The starting design was a 66-residue minibinder that laid its second and third helices, along with a neighbouring loop, against a helical patch of a putative glycosyl transferase from Cyanobacteriota. All structures and binding effects described here came from computation, not measurement.

Target: MPKVSIIIPAYNAMTYLPETLESVLRQTFTDFEVLIVNDGSSDPILKWASEIVDPRVKLISQENQGVSAARNTGIAHTQGEYIAFLDADDLWESTKLEKQVLCLEENPAIGFVHTWIVLIDEQGKSLGRVISSHAEGNAWKQVVEHNPIQTSTVLVRRCCLETVGVFDQNLRSAEDWELWVRIASVYLLAVVKEPLVFYRLHSHNTTKNWRLIEQGLSPVIEKVFQSIPPEAQYLKHRCYGHSNIYIAWQALQSDDKDCKWTRHFLTSAVKYYPQLRYSRQYIRLTLAIAIMEWFGPFGFSRVMAFIYTMRRHVFSI

Starting design: MEKTREERREEIKEYGRRYASRYPGFPLEWLDEAFEVVEDLGVTDNEKQARLLLRIIIAYVYLSQD

The predicted pose of the binder on its target:
């Protein structure tokens, strides 16, 4: 039996999927199986998969049922003691599995380990932004307040999923966060504090459709808080606050050129969680709104491009 | 005597250098490129150009942090 089962849900993912798989095959930790779960794709994934010679790689197909169903199929059809999830457009640094497996082997009380990400563009070039998290140990309240964990960073004990359950296929958004809350309520978390996952930004990321994210927000938050103890229910308002800041950023960066929706979500965030008014998140978003107003949509894009160019140059030391 | 375009541009950049030097998070070697962003917007009023340049410096300092 392989030690690690790697689950790659795939839906029309052939633009990046071969590169994603190659990043798995380059791992320094080799005792794994990979299951690609084809969720009803219309691209040439089946022909591509038939050409794969590595015996650790398998593909199964299902009718399109969404990413949670595809991940659950992967859990049910694999045998590894540890389970890793990898989205079909992300990449792993070659030592990711080795470092995370070591972490779980060293402490049986840890059920779940994640790692930092660095953002990459469509061509795989670093955007100079590392997203770090310190959600470790008894991190339940941190995870409940807002999601600090990207799915492609996760290595989890299979027995943790047997105890708390798998992804809820009825959730339309934030299905990963809902599962992380359940795990964190029972198990300690760990983080490898290195950017071992390359998170790809492109026009087809689901995080670019803020209207869908907004529509799914209340159902997932209300479900999560059905099982939260009474003494921690105050975190619901903080969660709504942070989520509205996130949605505001997505609107501003996509199509909200007069900042109508961005300001609406910022106002809602403060209504839910008034202390956000003094936070760096609030200040940064207020400044971004001001930049859109000062420079207009074209100028906003130019200013943001300039900032990203400078960040890449500074990080080339 | 009216100032030349070149003299006006240098005055705006000198103002930007003084402001940015109070905020060590902005690399001064990038000031010329920041001013090119302002010029690309088609703004011709010198005072507005100076305000926009300062706003780019502020944007970098606060938005480039985690």
């Amino acid at each position: 039996m392989p030690k690690v089962s790697i689950i790659i849900p795939a839906y029309n993912a052939m633009t990046y999927l071969p590169e994603t798989l190659e990043s798995v095959l380059r791992q320094t930790f080799t005792d794994f199986e990979v299951l690609i779960v084809n969720d009803g794709s219309s691209d040439p994934i089946l022909k591509w998969a038939s050409e794969i010679v590595d015996p650790r790689v398998k593909l199964i197909s299902q009718e399109n049922q969404g990413v949670s169903a595809a991940r659950n199929t992967g859990i049910a059809h694999t045998q590894g003691e540890y389970i890793a999830f990898l989205d079909a457009d992300d990449l792993w640094e070659s030592t990711k599995l080795e470092k995370q497996v070591l972490c779980l082997e060293e402490n049986p009380a840890i059920g779940f380990v994640h790692t930092w990400i660095v953002l990459i563009d469509e061509q795989g070039k670093s955007l100079g932004r590392v997203i770090s998290s310190h959600a470790e140990g008894n991190a339940w309240k941190q995870v409940v307040e807002h999601n600090p964990i990207q799915t492609s960073t996760v290595l989890v004990r299979r027995c943790c999923l047997e105890t708390v359950g798998v992804f809820d296929q009825n959730l339309r958004s934030a299905e990963d966060w809902e599962l992380w809350v359940r795990i964190a309520s029972v198990y300690l978390l760990a983080v490898v504090k290195e950017p071992l996952v390359f998170y790809r930004l492109h026009s087809h990321n689901t995080t670019k459709n803020w209207r869908l994210i907004e529509q799914g927000l209340s159902p997932v938050i209300e479900k999560v808080f059905q099982s939260i103890p009474p003494e921690a229910q105050y975190l619901k308002h903080r969660c709504y606050g942070h989520s509205n800041i996130y949605i505001a950023w997505q609107a501003l960066q996509s199509d909200d050129k007069d900042c109508k929706w961005t300001r609406h979500f910022l106002t809602s965030a403060v209504k839910y969680y008034p202390q956000l008014r003094y936070s760096r998140q609030y200040i940064r978003l207020t400044l971004a709104i001001a930049i859109m107003e000062w420079f207009g949509p074209f100028g906003f894009s130019r200013v943001m491009a300039f900032i990203y160019t400078m960040r890449r140059h500074v990080f080339s030391i | 005597m009216e100032k030349t375009r070149e003299e006006r541009r240098e005055e705006i950049k000198e103002y930007g250098r003084r402001y940015a030097s109070r905020y060590p998070g902005f690399p001064l070697e990038w000031l010329d490129e920041a001013f090119e962003v302002v010029e690309d917007l088609g703004v011709t009023d010198n005072e507005k150009q100076a305000r926009l340049l300062l706003r780019i410096i502020i944007a970098y300092v606060y938005l480039s942090q985690d």

Binder helix 2 covered the target's Phe306, while helix 3 ran across a hydrophobic surface that included Ile291, Phe295 and Ile307. At the edges, the binder's Asp40 and Asp66 formed salt bridges with target Arg302 and Arg311.

Trial 1, Ser64Tyr, replaced a serine at the end of helix 3 that rested against target Arg311. It was expected to leave the complex about as stable as before. The tyrosine reached target Arg129, Met304 and Ile307 and hydrogen-bonded to Tyr308, but contacts lost elsewhere may have offset this.

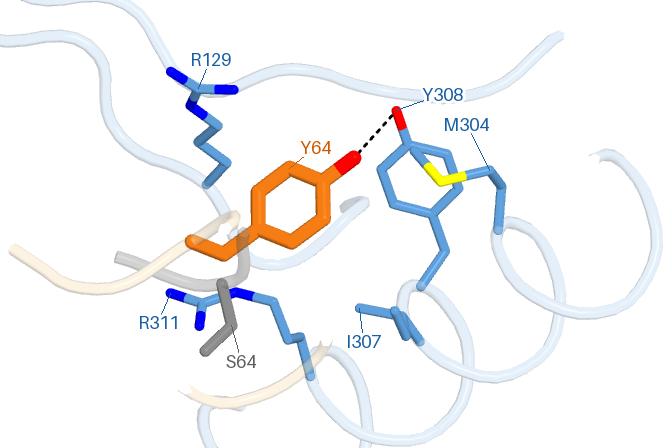
Ser64Tyr, with the old side chain gray, the new one orange, and target Arg129, Met304, Ile307, Tyr308 and Arg311 blue. These views use one predicted model apiece and draw its polar contacts as dashes; the text counts only contacts that most of the models share.

Trial 2, Asp40Glu, lengthened the helix 2 acid paired with target Arg302. In the model, binding was essentially unaffected. The salt bridge persisted, suggesting that either acid could reach the flexible arginine.

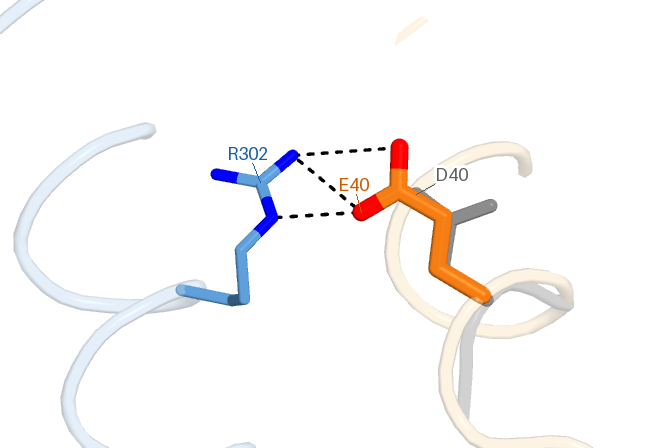
Asp40Glu beside target Arg302.

Trial 3, Leu41Met, changed a helix 2 residue that touched target Phe295 and Phe298. The predicted hold was neither tighter nor looser. Methionine kept Phe295 and exchanged Phe298 for Gly299 and Arg302, apparently an even trade.

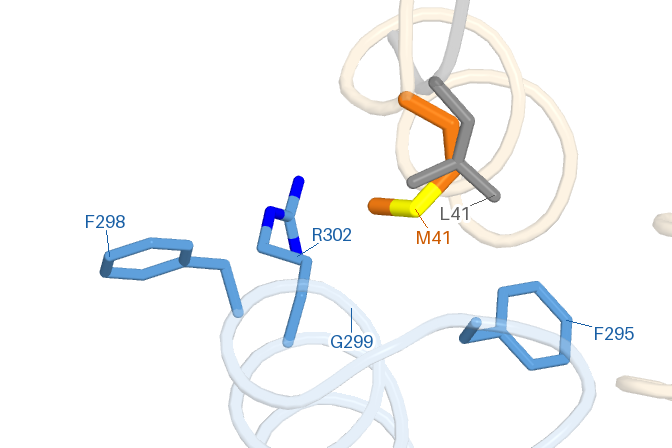
Leu41Met with target Phe295, Phe298, Gly299 and Arg302.

Trial 4 combined Val37Pro/Ile56Val/Ser64Glu. Val37 had touched target Arg302 and Phe306, Ile56 had met Phe295, Val303 and Phe306, and Ser64 had leaned on Arg311. Computed binding came out far weaker than for the starting design, still the best so far. No reliable pose emerged. Proline probably disrupted helix 2, although the three effects could not be separated.

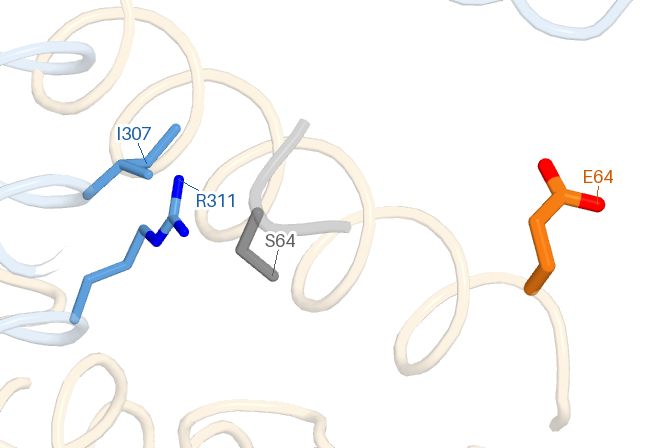
Ser64Glu, overlaid on the earlier pose, near target Ile307 and Arg311.

Trial 5, Leu63Lys, altered a helix 3 leucine nestled against target Arg284, Met304 and Ile307. The swap gave a far weaker predicted binder, with no well-defined placement. The likely cost was putting a positive charge among hydrophobic side chains and beside an arginine.

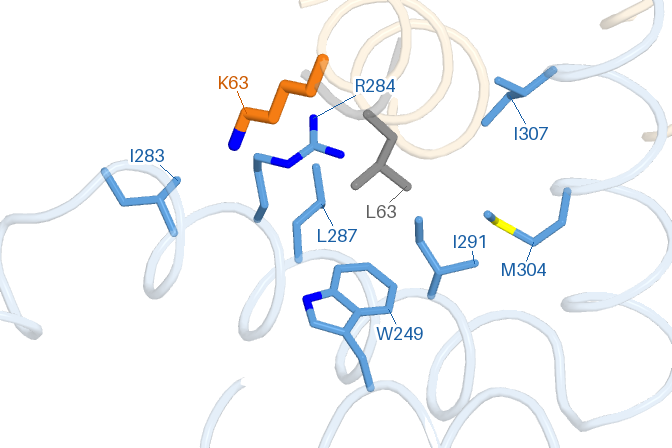
Leu63Lys, overlaid on the earlier pose, among target residues including Arg284, Met304 and Ile307.

Trial 6 made Trp30Val/Val37Tyr/Asp40Tyr along helix 2. Trp30 had spanned target Phe306, Thr309, Met310 and His313, Val37 had shared Phe306, and both Val37 and Asp40 had met Arg302. Predicted affinity fell sharply, and the pose became uncertain. Crowding by two tyrosines, the missing acid or the smaller residue at 30 could each have contributed.

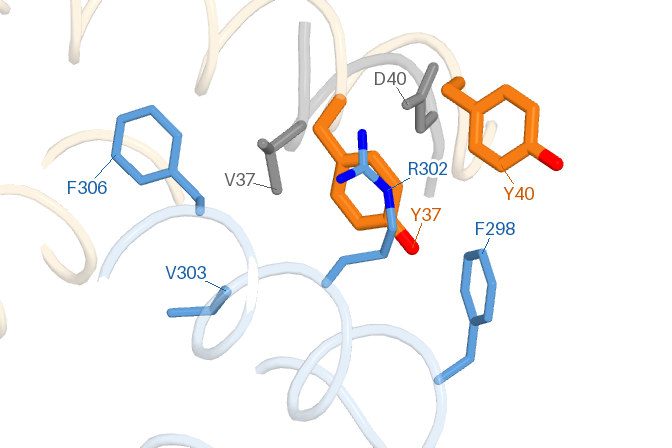
Val37Tyr and Asp40Tyr, overlaid on the earlier pose, with target Phe298, Arg302, Val303 and Phe306.

Trial 7, Asp40Trp/Leu41Ser/Arg55Ile, replaced the partner of target Arg302, the leucine on Phe295 and Phe298, and a helix 3 arginine lying against Trp294 and Phe295. Together these were expected to weaken the complex. The new contacts could not be trusted, but giving up both a salt bridge and a hydrophobic leucine was a plausible cause.

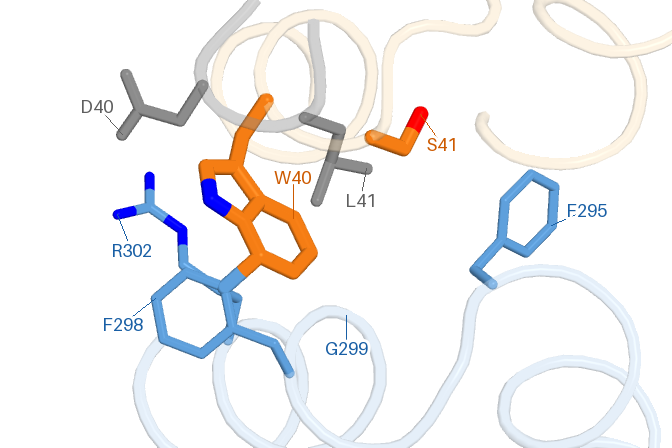
Asp40Trp and Leu41Ser with target Phe295, Phe298, Gly299 and Arg302.

Trial 8, Pro27Ile, changed a loop proline that touched target Met310. According to the model, binding decreased greatly, leaving no dependable pose. Isoleucine could also have offered a hydrophobic contact, so the proline probably mattered for shaping the loop before helix 2.

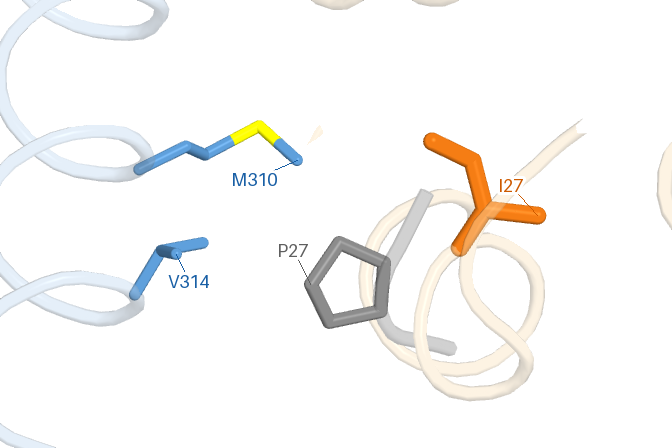
Pro27Ile near target Met310 and Val314.

Trial 9, Arg55Trp, put an indole where arginine had lain against target Trp294 and Phe295. The predicted grip was looser, and the binder's position was unclear. The rigid ring may have fitted poorly beside those aromatics.

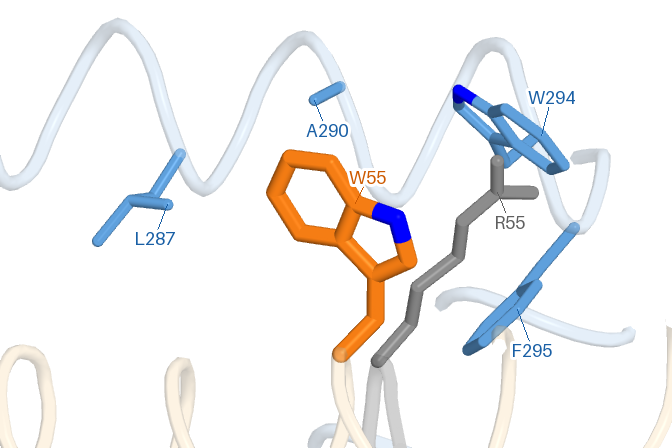
Arg55Trp with target Leu287, Ala290, Trp294 and Phe295.

Trial 10, Asp40Glu/Leu41Asn/Arg55Lys, revisited the residues facing target Arg302 and the aromatic cluster of Trp294, Phe295 and Phe298. Modelled binding was about equal to that of the best design so far. In a shifted pose, Glu40 kept the salt bridge, Asn41 touched Phe295 and hydrogen-bonded to the Trp294 backbone, and Lys55 found no lasting partner. The original arginine contacts therefore seemed dispensable.

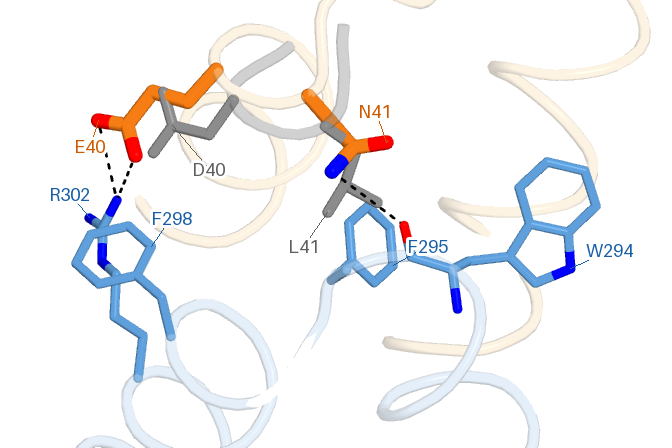
Leu41Asn and Asp40Glu with target Trp294, Phe295, Phe298 and Arg302, the old binder overlaid on the new pose.

Trial 11 was Phe26Tyr/Tyr60Ser/Leu63Gln. Loop residue Phe26 had touched target Phe306 and Met310, while on helix 3 Tyr60 had covered Ile307 and Met310, and Leu63 had met Arg284, Met304 and Ile307. The binder ended up much weaker in the prediction and could not be placed reliably. Lost hydrophobic packing on helix 3 was a likely reason, though no mutation was isolated.

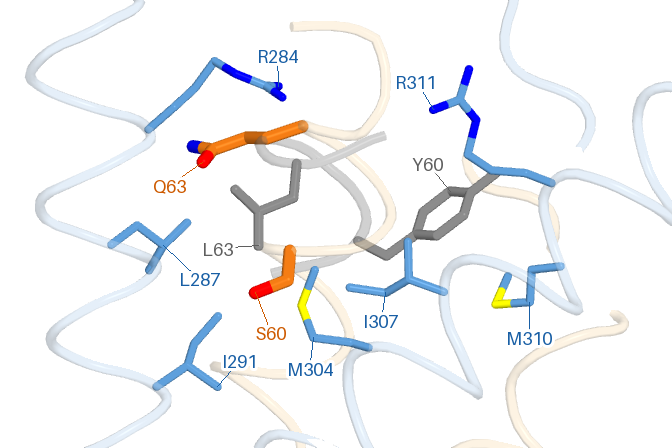
Leu63Gln and Tyr60Ser, overlaid on the earlier pose, with target residues including Arg284, Met304, Ile307 and Met310.

Trial 12, Trp30Ser/Arg55Leu/Ser64Gln, changed the tryptophan over target Phe306 and Met310, the arginine on Trp294 and Phe295, and the serine by Arg311. Computed affinity held roughly steady. Ser30 only grazed the target, whereas Leu55 added Ile291 and Gln64 hydrogen-bonded to the Ile307 backbone. Either those gains compensated, or the tryptophan had contributed less than its size suggested.

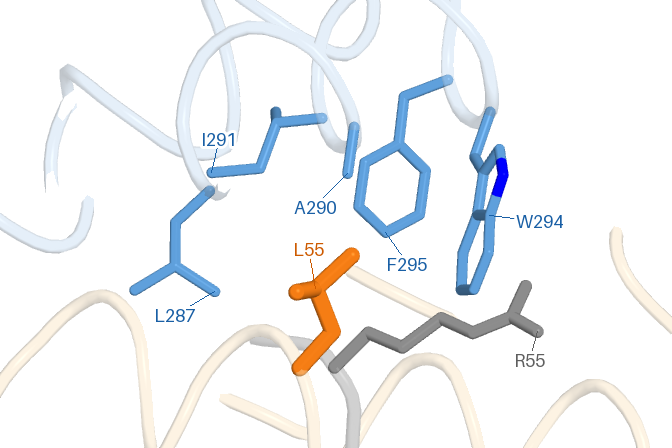
Arg55Leu with target Leu287, Ala290, Ile291, Trp294 and Phe295.

Trial 13, Trp30Tyr, again made on the starting design, replaced the ring spanning target Phe306, Thr309, Met310 and His313. It was expected to strengthen the complex and was carried forward. Tyr30 retained only Met310, while the binder's Tyr60 gained Phe306 and Ser64 made a backbone hydrogen bond to Arg311. The smaller ring may have let helix 3 settle better, but the contacts did not clearly explain the gain.

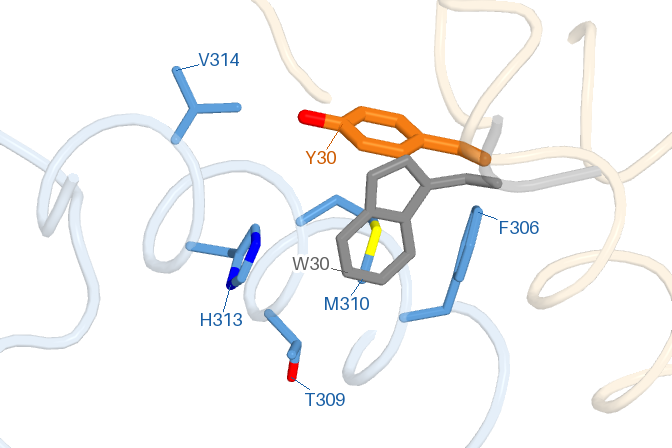
Trp30Tyr with target Phe306, Thr309, Met310, His313 and Val314.

Trial 14 added Phe26Val/Ala34Leu/Tyr62Gln. Phe26 and helix 2's Ala34 had both touched target Phe306, and Tyr62 on helix 3 had rested on Leu287 with a backbone hydrogen bond to Arg284. Modelled binding increased over the Trp30Tyr design, and all three were kept. Val26 met Phe306 and Met310, Leu34 stayed on Phe306, and Gln62 made a backbone hydrogen bond to Arg280. The pose shifted, with the binder's Tyr30 hydrogen-bonding to target His313 and its Arg55 leaving the interface. A better fit around Phe306 may have helped, but no single mutation could be credited.

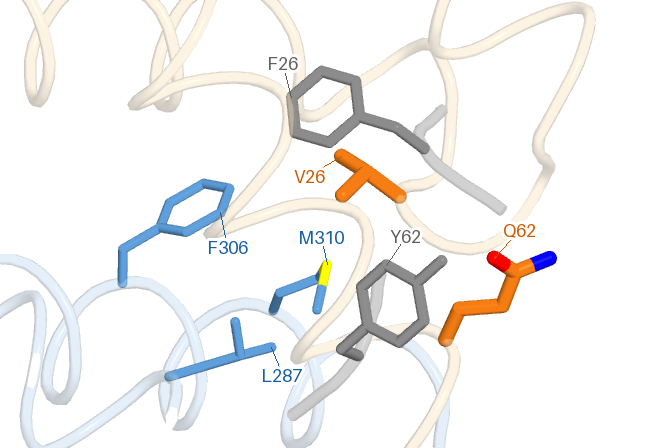
Phe26Val and Tyr62Gln with target Leu287, Phe306 and Met310.

The best design overall thus carried Phe26Val/Trp30Tyr/Ala34Leu/Tyr62Gln. It was predicted to bind far better than the start, through a confidently modelled interface.

Final design: MEKTREERREEIKEYGRRYASRYPGVPLEYLDELFEVVEDLGVTDNEKQARLLLRIIIAYVQLSQD

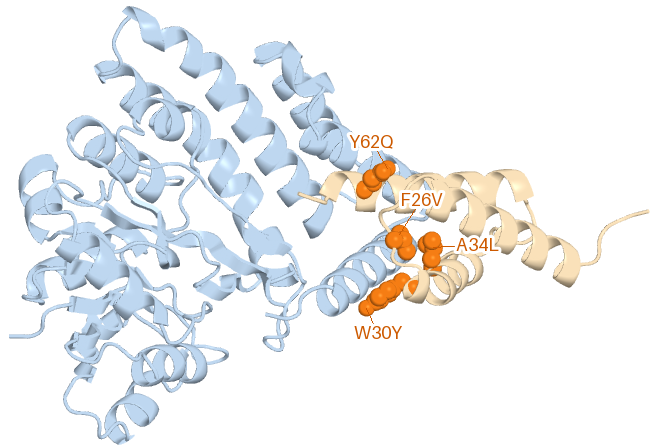
The final complex, with the target pale blue, the binder pale orange and the mutated side chains as orange spheres.

The predictions favored a fitted hydrophobic face with polar edges. The binder's Val26, Tyr30, Leu34 and Val37 surrounded target Phe306, with tyrosine preferred to tryptophan at 30. On helix 3, aliphatic Leu53, Ile56 and Ile57 covered target Phe295, Ile291 and Val303, aromatic Tyr60 lay against Trp249, Met304 and Ile307, and Leu63 met Ile283 and Arg284. Acids at binder positions 40 and 66 paired with target Arg302 and Arg280. Positions 41, 55 and 64 tolerated some variety, though extra contacts there brought no clear predicted gain. The models disfavored lysine at 63, tryptophan at 55 and isoleucine in place of Pro27. With less certainty about the culprit, they also disfavored combinations that put proline in helix 2, replaced the acid at 40 with an aromatic, or stripped hydrophobic bulk from 60 and 63.